Designing a helical minibinder against a SIMPL domain-containing protein

An isoleucine on a strand, offering both a greasy side chain and backbone groups for hydrogen bonding, marks this site on a SIMPL domain-containing protein from Bacillaceae. The binder is a 91-residue helical miniprotein. All structures and binding effects described here are computed, and none is measured.

Target: MRYDESSSPTMIVEGKATVTTAPDQAVITIGIVSEAKQVIDAQQQNSSVSNQIIQALNKSGIPSNDIKTKQYSIRPVYQYTEGKSILTGYEVRHLLEVQVNQLQQIGTILTITTENGANIIEDITFKTSTPHAAYRKALQLATLDAVGKAKELAKTLHVQLNQTPMKLVERSAHIQSRPMEKMVLSASTESVPIEPGELTFSAAVEATFTYTTF

Starting binder: NRKEKRRELFKQMRKIILAFIFMLENEKRKNPGLSPAELREKMQEEIKDFSKFAKKFAKMQIKRLDLEEERDELLEELAEMLEDYLEEFFR

Computed backbone of the complex, before any changes:
């Protein structure tokens, strides 16, 4: 009854699916690099520039919740002269992460941040506003793939499949957001991008079906 | 060294150009009935504005990276790079 000696024969199949979707959002990480002979001066310059950038972004409609500090670091700067390193000052590096909810805003945000003193583009990452819907679609298709496999096996074995699985297990979720630079296939330093990529969402399920031999 | 500084310049410029290309791809998806030429005309002002920004950003990077002696050569190379990306996108 409740033992491994089930009277109903079963088959177990894995269904997989991948869904691609176009990104509709981005995250831009910009950098403010300030250098001065004294740490305090480099820090004050950096703070002033960072505040100007945040205020300009706020005026353009980017809420403060969409702007965060990702990294803040201070390091000494050396100049190498005649085989010796000479301390020349300090560098403050401040990375701000800006959420871009409409891809059309990318140019405006880059312009605002650089005109107000950002001097590094650290990273631009694309994503979707609907990652759960994309994954649920992949999950639906993975389930259909499992059913399709079971049907083919049943046909091959000349058995009658119960198309409703007795057990269905969601195996894993693979949600990929892609850095812009990793969406380009290149073997050279000067290659033109071959094609822009899309975001990929993968799902897998394991399904157990019963069938009858007669 | 100067080779590393040039590499950083082009890396920074490639980042903003690719971001603009992805924005253009988004506009292409919104307008599936437009030919490449029709889309380029529709986006003409955005391309013009981006080209102005890219030149300003290049000048800032050239100054930051201490590459001013090569400024005019680098600006010409970067303008060619931008045009190459745009021609490939609108092909």
């Amino acid at each position: 009854m409740r033992y491994d000696e089930s009277s109903s024969p079963t088959m177990i199949v894995e269904g997989k699916a991948t869904v691609t979707t176009a990104p509709d959002q981005a995250v831009i990480t910009i950098g403010i690099v300030s250098e001065a002979k004294q740490v305090i001066d480099a820090q004050q310059q950096n703070s002033s520039v960072s505040n100007q950038i945040i205020q300009a972004l706020n005026k353009s409609g980017i809420p403060s919740n969409d702007i965060k500090t990702k990294q803040y670091s201070i390091r000494p700067v050396y100049q190498y002269t005649e085989g010796k390193s000479i301390l020349t000052g300090y560098e403050v590096r401040h990375l701000l992460e800006v959420q871009v909810n409409q891809l059309q805003q990318i140019g405006t945000i880059l312009t605002i941040t650089t005109e107000n003193g950002a001097n590094i583009i650290e990273d631009i990452t694309f994503k979707t506003s609907t990652p759960h819907a994309a994954y649920r679609k992949a999950l639906q298709l993975a389930t259909l793939d499992a059913v399709g496999k079971a049907k083919e096996l049943a046909k091959t074995l000349h058995v009658q499949l119960n198309q409703t699985p007795m057990k269905l297990v969601e195996r894993s979720a693979h949600i990929q957001s892609r850095p812009m630079e990793k969406m380009v296939l290149s073997a050279s330093t000067e290659s033109v991008p071959i094609e822009p990529g899309e975001l990929t969402f993968s799902a897998a399920v394991e399904a157990t079906f019963t069938y009858t031999t007669f | 060294n100067r080779k590393e500084k040039r590499r950083e310049l082009f890396k920074q410029m490639r980042k903003i150009i690719l971001a603009f290309i992805f924005m253009l791809e988004n506009e292409k998806r919104k307008n599936p009935g437009l030919s490449p030429a029709e889309l380029r005309e529709k986006m003409q002002e955005e391309i013009k504005d981006f080209s102005k920004f890219a030149k300003k950003f290049a000048k800032m990077q050239i100054k930051r990276l201490d590459l001013e002696e090569e400024r005019d050569e680098l600006l010409e190379e970067l303008a060619e790079m931008l045009e190459d990306y745009l021609e490939e996108f609108f092909r």

The isoleucine is target I121, in a strand running through N119 to F126. Nearby lie a helical surface including L103, Q104, L110 and T114, and a loop carrying P196. Each mutant is made from, and compared with, the best design so far, called the reference. Substitutions are always in the binder.

1. E27Y/R64V changes two helices. Binder E27, in helix 1, only grazes target Q104, while R64, in helix 2, lies against target N119 and hydrogen-bonds to its backbone. Predicted affinity falls sharply. Neither new side chain keeps a lasting contact, the binder shifts, and its Q12 and K15 lose their packing against target I120 and I121. Valine cannot replace arginine's hydrogen bond, a plausible cause, though the tyrosine may contribute.

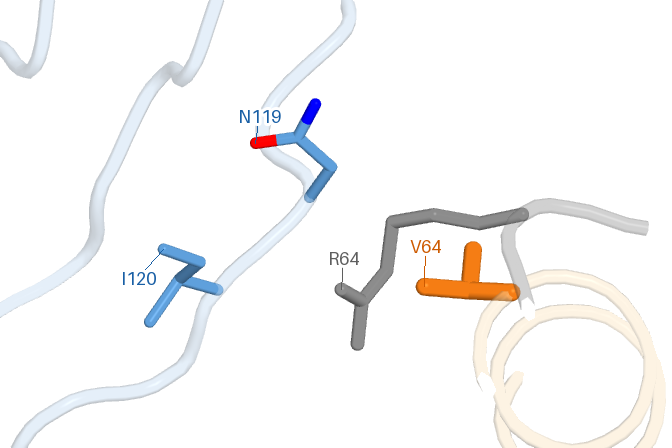
R64V beside target N119 and I120, with the old side chain gray, the new one orange and target residues blue. In every panel, a dashed line is a polar contact in that particular model; some don't hold up in repeat predictions, and the text doesn't count them.

2. E27D shortens the glutamate that brushes target Q104, keeping its charge. Predicted affinity is essentially unchanged, and the starting design remains the reference. The aspartate makes no persistent contact, suggesting that the original touch is worth little.

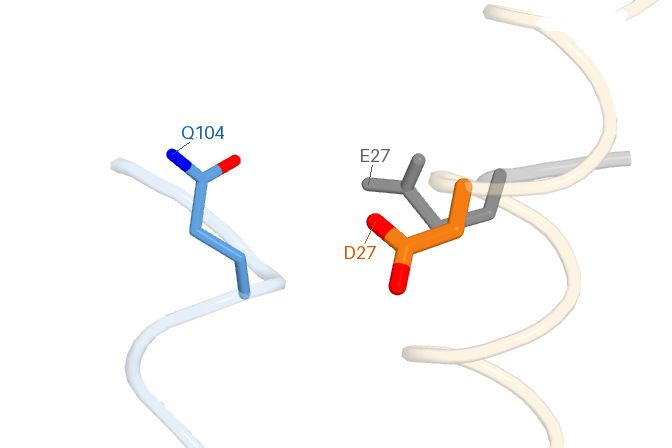
E27D with target Q104.

3. K15A/R29P alters helix 1. Binder K15 hydrogen-bonds to the backbone of target I121 and E122 and rests against I121 and E181; R29 touches target A22. Predicted affinity falls. Alanine just reaches target I124, proline engages nothing, and the binder moves, losing its K56 salt bridge to target E115 and its M60 contact with T114. Either the shortened side chain or proline's tendency to disrupt helices could be responsible.

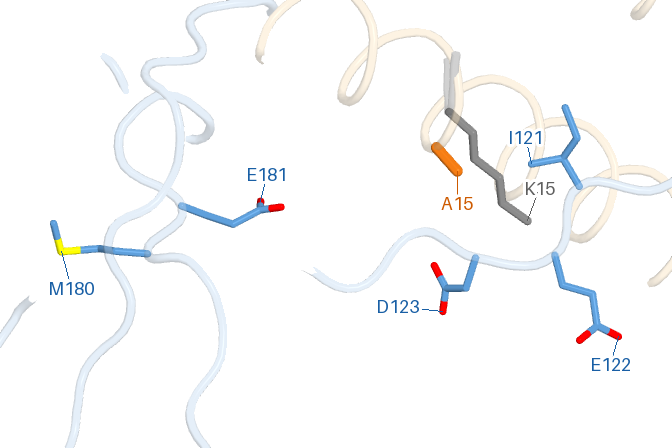
K15A with target I121, E122, D123, M180 and E181.

4. A19M/E88H enlarges binder A19, in helix 1, which lightly touches target I106, I124, F126 and M180, and replaces E88, in helix 3, which skims P193. There is no clear change in predicted affinity, and neither substitution is kept. Methionine nestles against target I106, L110, I124 and M180, while histidine meets V192 and I194 and hydrogen-bonds to the V192 backbone. Binder I16 and F22 lose contact with L110 and P196, respectively, so gains and losses may cancel.

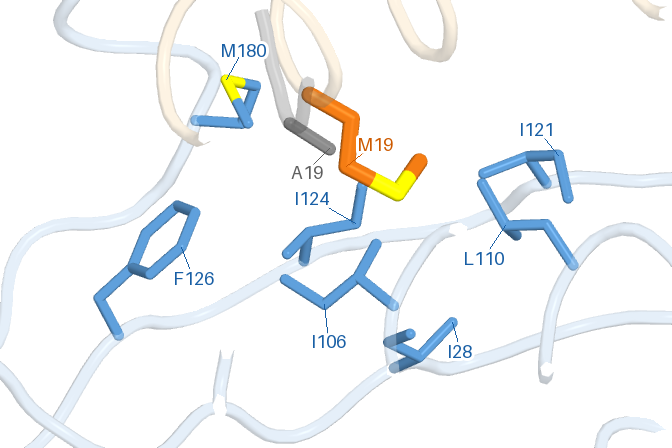
A19M with target I28, I106, L110, I121, I124, F126 and M180.

5. Q61H replaces a helix 2 glutamine that hydrogen-bonds to the backbone of target N119. The mutant's predicted affinity falls. Histidine makes only glancing contact with N119, probably because its rigid ring cannot place a polar group where the flexible amide does.

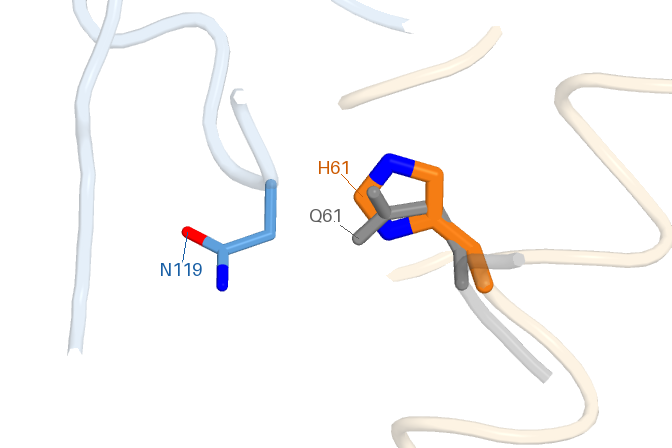
Q61H with target N119.

6. Q12E/K15M changes two helix 1 residues facing the target strand. Binder Q12 lies against I120 and I121, and K15 against I121 and E181; both hydrogen-bond to the strand's backbone. Predicted affinity rises, making this mutant the reference. Glutamate retains the bond to I121, and methionine stretches along I121 through I124. Binder I16 moves from L110 to I121, while the K56 salt bridge and the M60 contact with T114 disappear. Burying methionine is likely cheaper than burying a charged lysine, but the two substitutions cannot be credited separately.

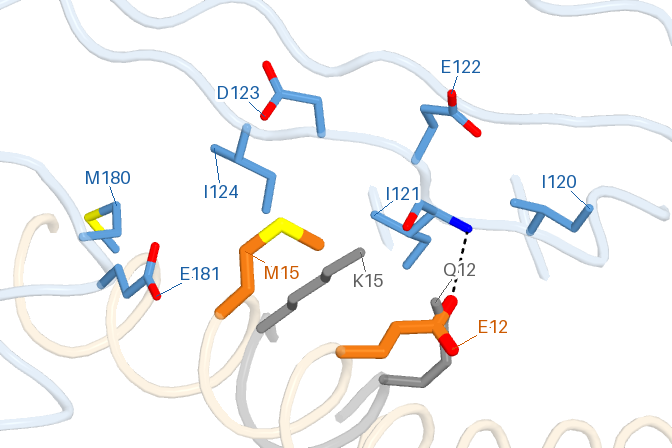
Q12E/K15M with target I120, I121, E122, D123, I124, M180 and E181.

7. F22D/E27R introduces an acid at helix 1 residue F22, which contacts target P23, F126, P196 and G197, and reverses the charge of E27, at the fringe of target Q104. A steep fall in predicted affinity follows. Aspartate still meets F126 and P196, and arginine only brushes Q104. Binder R29 gains a salt bridge to target E198, but K30 loses its hydrogen bond to Q104. A carboxylate against nonpolar rings is the likelier problem, although it is not tested alone.

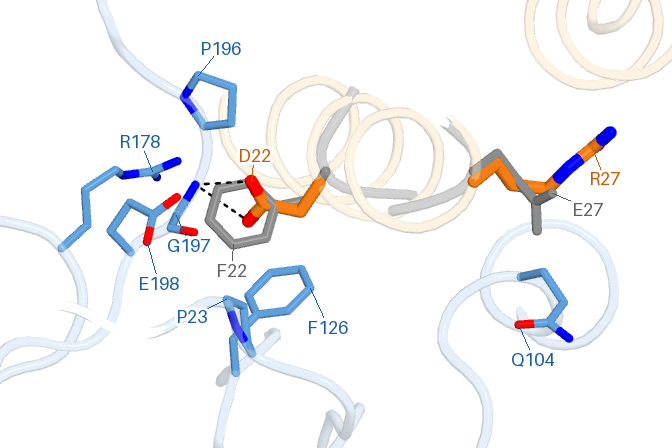
F22D/E27R with target P23, Q104, F126, R178, P196, G197 and E198.

8. A19S adds a hydroxyl to the binder alanine that now sits against target I124 and F126. Predicted affinity falls sharply. Serine touches the same residues, so the contacts alone do not explain it. Since methionine is tolerated here alongside E88H, polarity seems a better explanation than size: the hydroxyl probably sheds water without finding a partner.

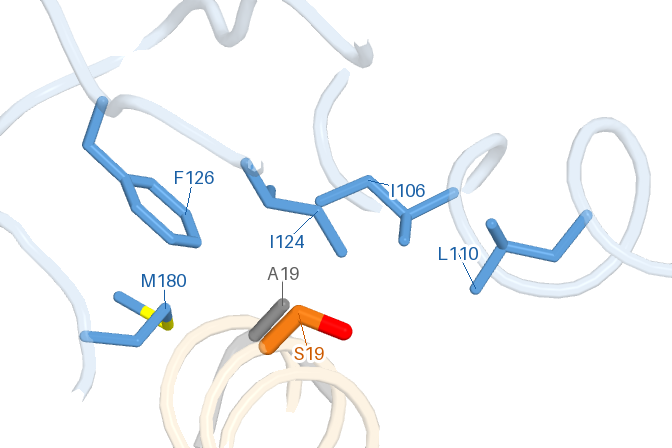
A19S with target I106, L110, I124, F126 and M180.

9. D84L puts leucine in place of a helix 3 aspartate that has no regular contact with the target. Predicted affinity holds about level, and the reference stands. Leucine finds no stable partner either, so the added hydrophobic surface apparently goes unused.

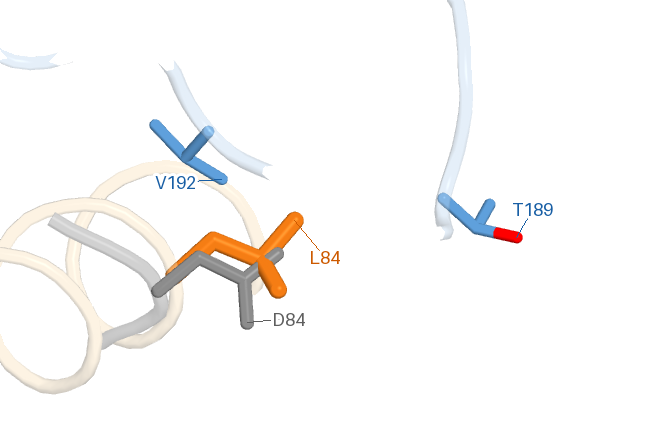
D84L with target T189 and V192.

10. F57Y adds a hydroxyl to the helix 2 ring lying against target T114, I120 and I121. Predicted affinity rises, and Y57 joins the reference. Tyrosine stays against I121 and hydrogen-bonds to its backbone, while binder E12 gives up its own bond to that residue and M15 loses touch with I124. Unlike the serine at position 19, this hydroxyl has a partner, which likely repays the cost of burying it.

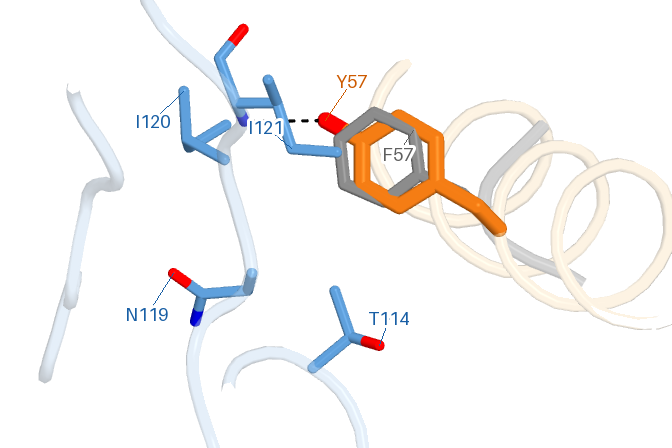
F57Y with target T114, N119, I120 and I121.

11. L18M exchanges a helix 1 leucine, resting on target V184, for a more flexible side chain. Little happens to predicted affinity, so leucine stays. Methionine only skims target M180 and E195, suggesting that the V184 contact is not critical.

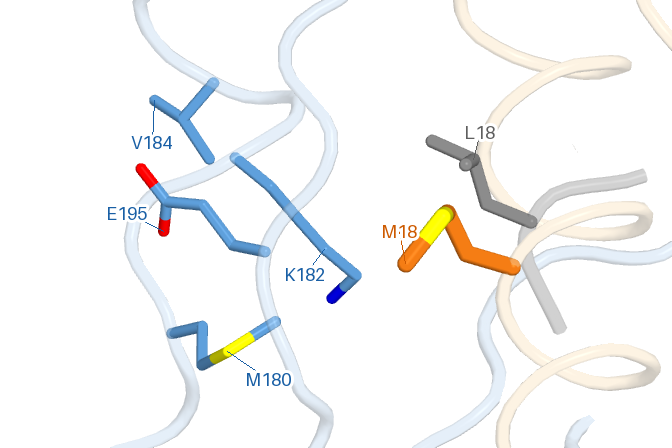
L18M with target M180, K182, V184 and E195.

12. I16Y places a large aromatic residue in helix 1 where isoleucine meets target I121. Here predicted affinity falls heavily. The complex has no reliably predicted arrangement, so tyrosine's contacts cannot be described. Crowding beside the strand is a reasonable guess.

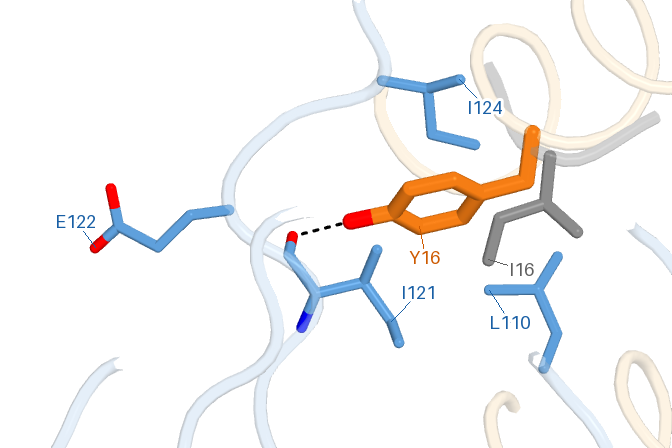
I16Y with target L110, I121, E122 and I124.

13. F22V shrinks the binder phenylalanine that now contacts target F126 and G197. Predicted affinity rises, and the mutant becomes the reference. Valine fits against F126 and P196, binder L18 also reaches P196, and R29 hydrogen-bonds to the backbone of target P23. A smaller side chain may let helix 1 settle closer, while remaining nonpolar, unlike the earlier aspartate.

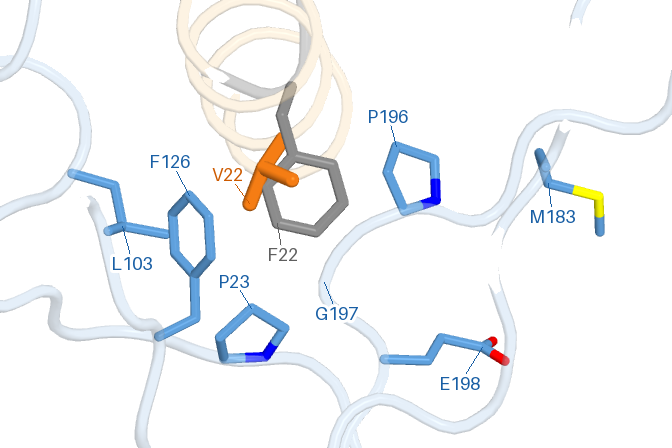
F22V with target P23, L103, F126, M183, P196, G197 and E198.

14. R91I replaces the binder's C-terminal arginine, which makes no sustained contact with the target. Predicted affinity scarcely moves, and the substitution is dropped. Isoleucine is equally unengaged, as one might expect at a loose chain end.

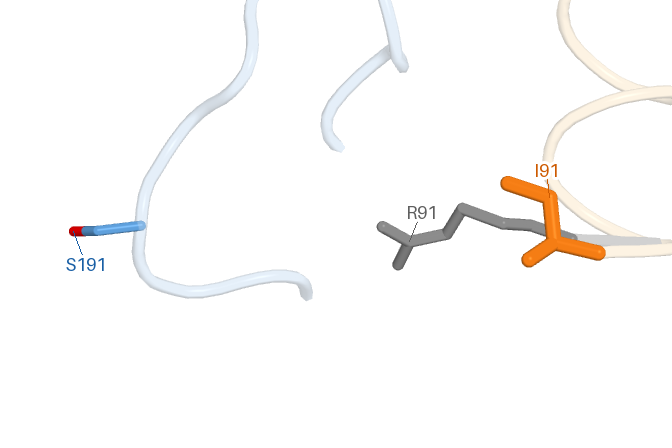
R91I with target S191.

15. K30E reverses the charge of a helix 1 lysine that hydrogen-bonds to target Q104. The result is about the same predicted affinity, and lysine is retained. Glutamate does not maintain the contact, which implies that this bond adds little, perhaps because water competes for it.

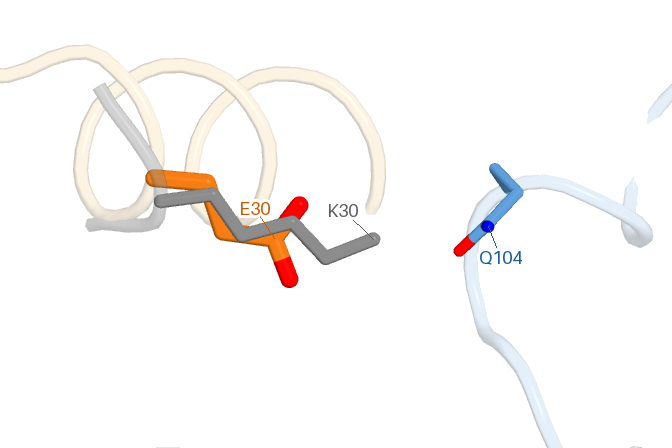
K30E with target Q104.

The best design is mutant 13, which carries Q12E/K15M/F22V/F57Y. Its interface is confidently modelled, and its predicted affinity is far above that of the starting binder.

Final binder: NRKEKRRELFKEMRMIILAFIVMLENEKRKNPGLSPAELREKMQEEIKDFSKFAKKYAKMQIKRLDLEEERDELLEELAEMLEDYLEEFFR

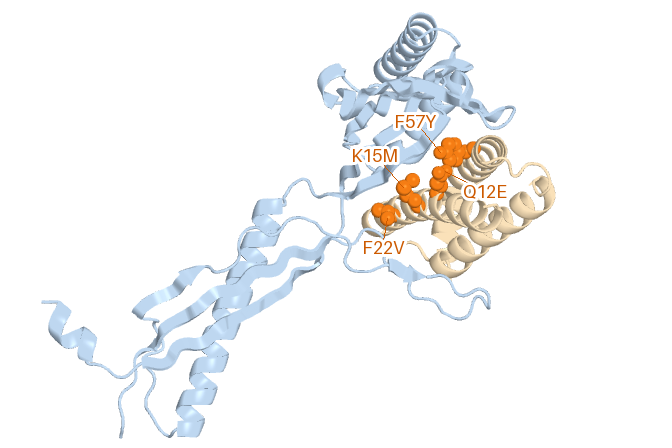
The final complex, with the target pale blue, the binder pale orange and side chains that differ from the start as orange spheres.

The predictions favor a binder that covers the target strand with nonpolar side chains and hydrogen-bonds to its backbone. Around target I121, that means isoleucine at binder 16, tyrosine at 57 and methionine at 15, the last supported only together with E12. Glutamine at 61 supplies the bond to target N119. Arginine at 64 also looks worth keeping, though its replacement is tested only in a pair. Against target I124, F126 and P196, small nonpolar residues are favored: alanine at binder 19 and valine at 22. Binder F53 covers target L110, T111 and T114, and M23 and N26 meet L103, but these positions are untested.

The predictions argue against an unpartnered hydroxyl at 19, a bulky ring at 16 and histidine at 61, and less certainly against an acid at 22 or proline at 29. Single substitutions at binder 18, 27, 30, 84 and 91 make little predicted difference.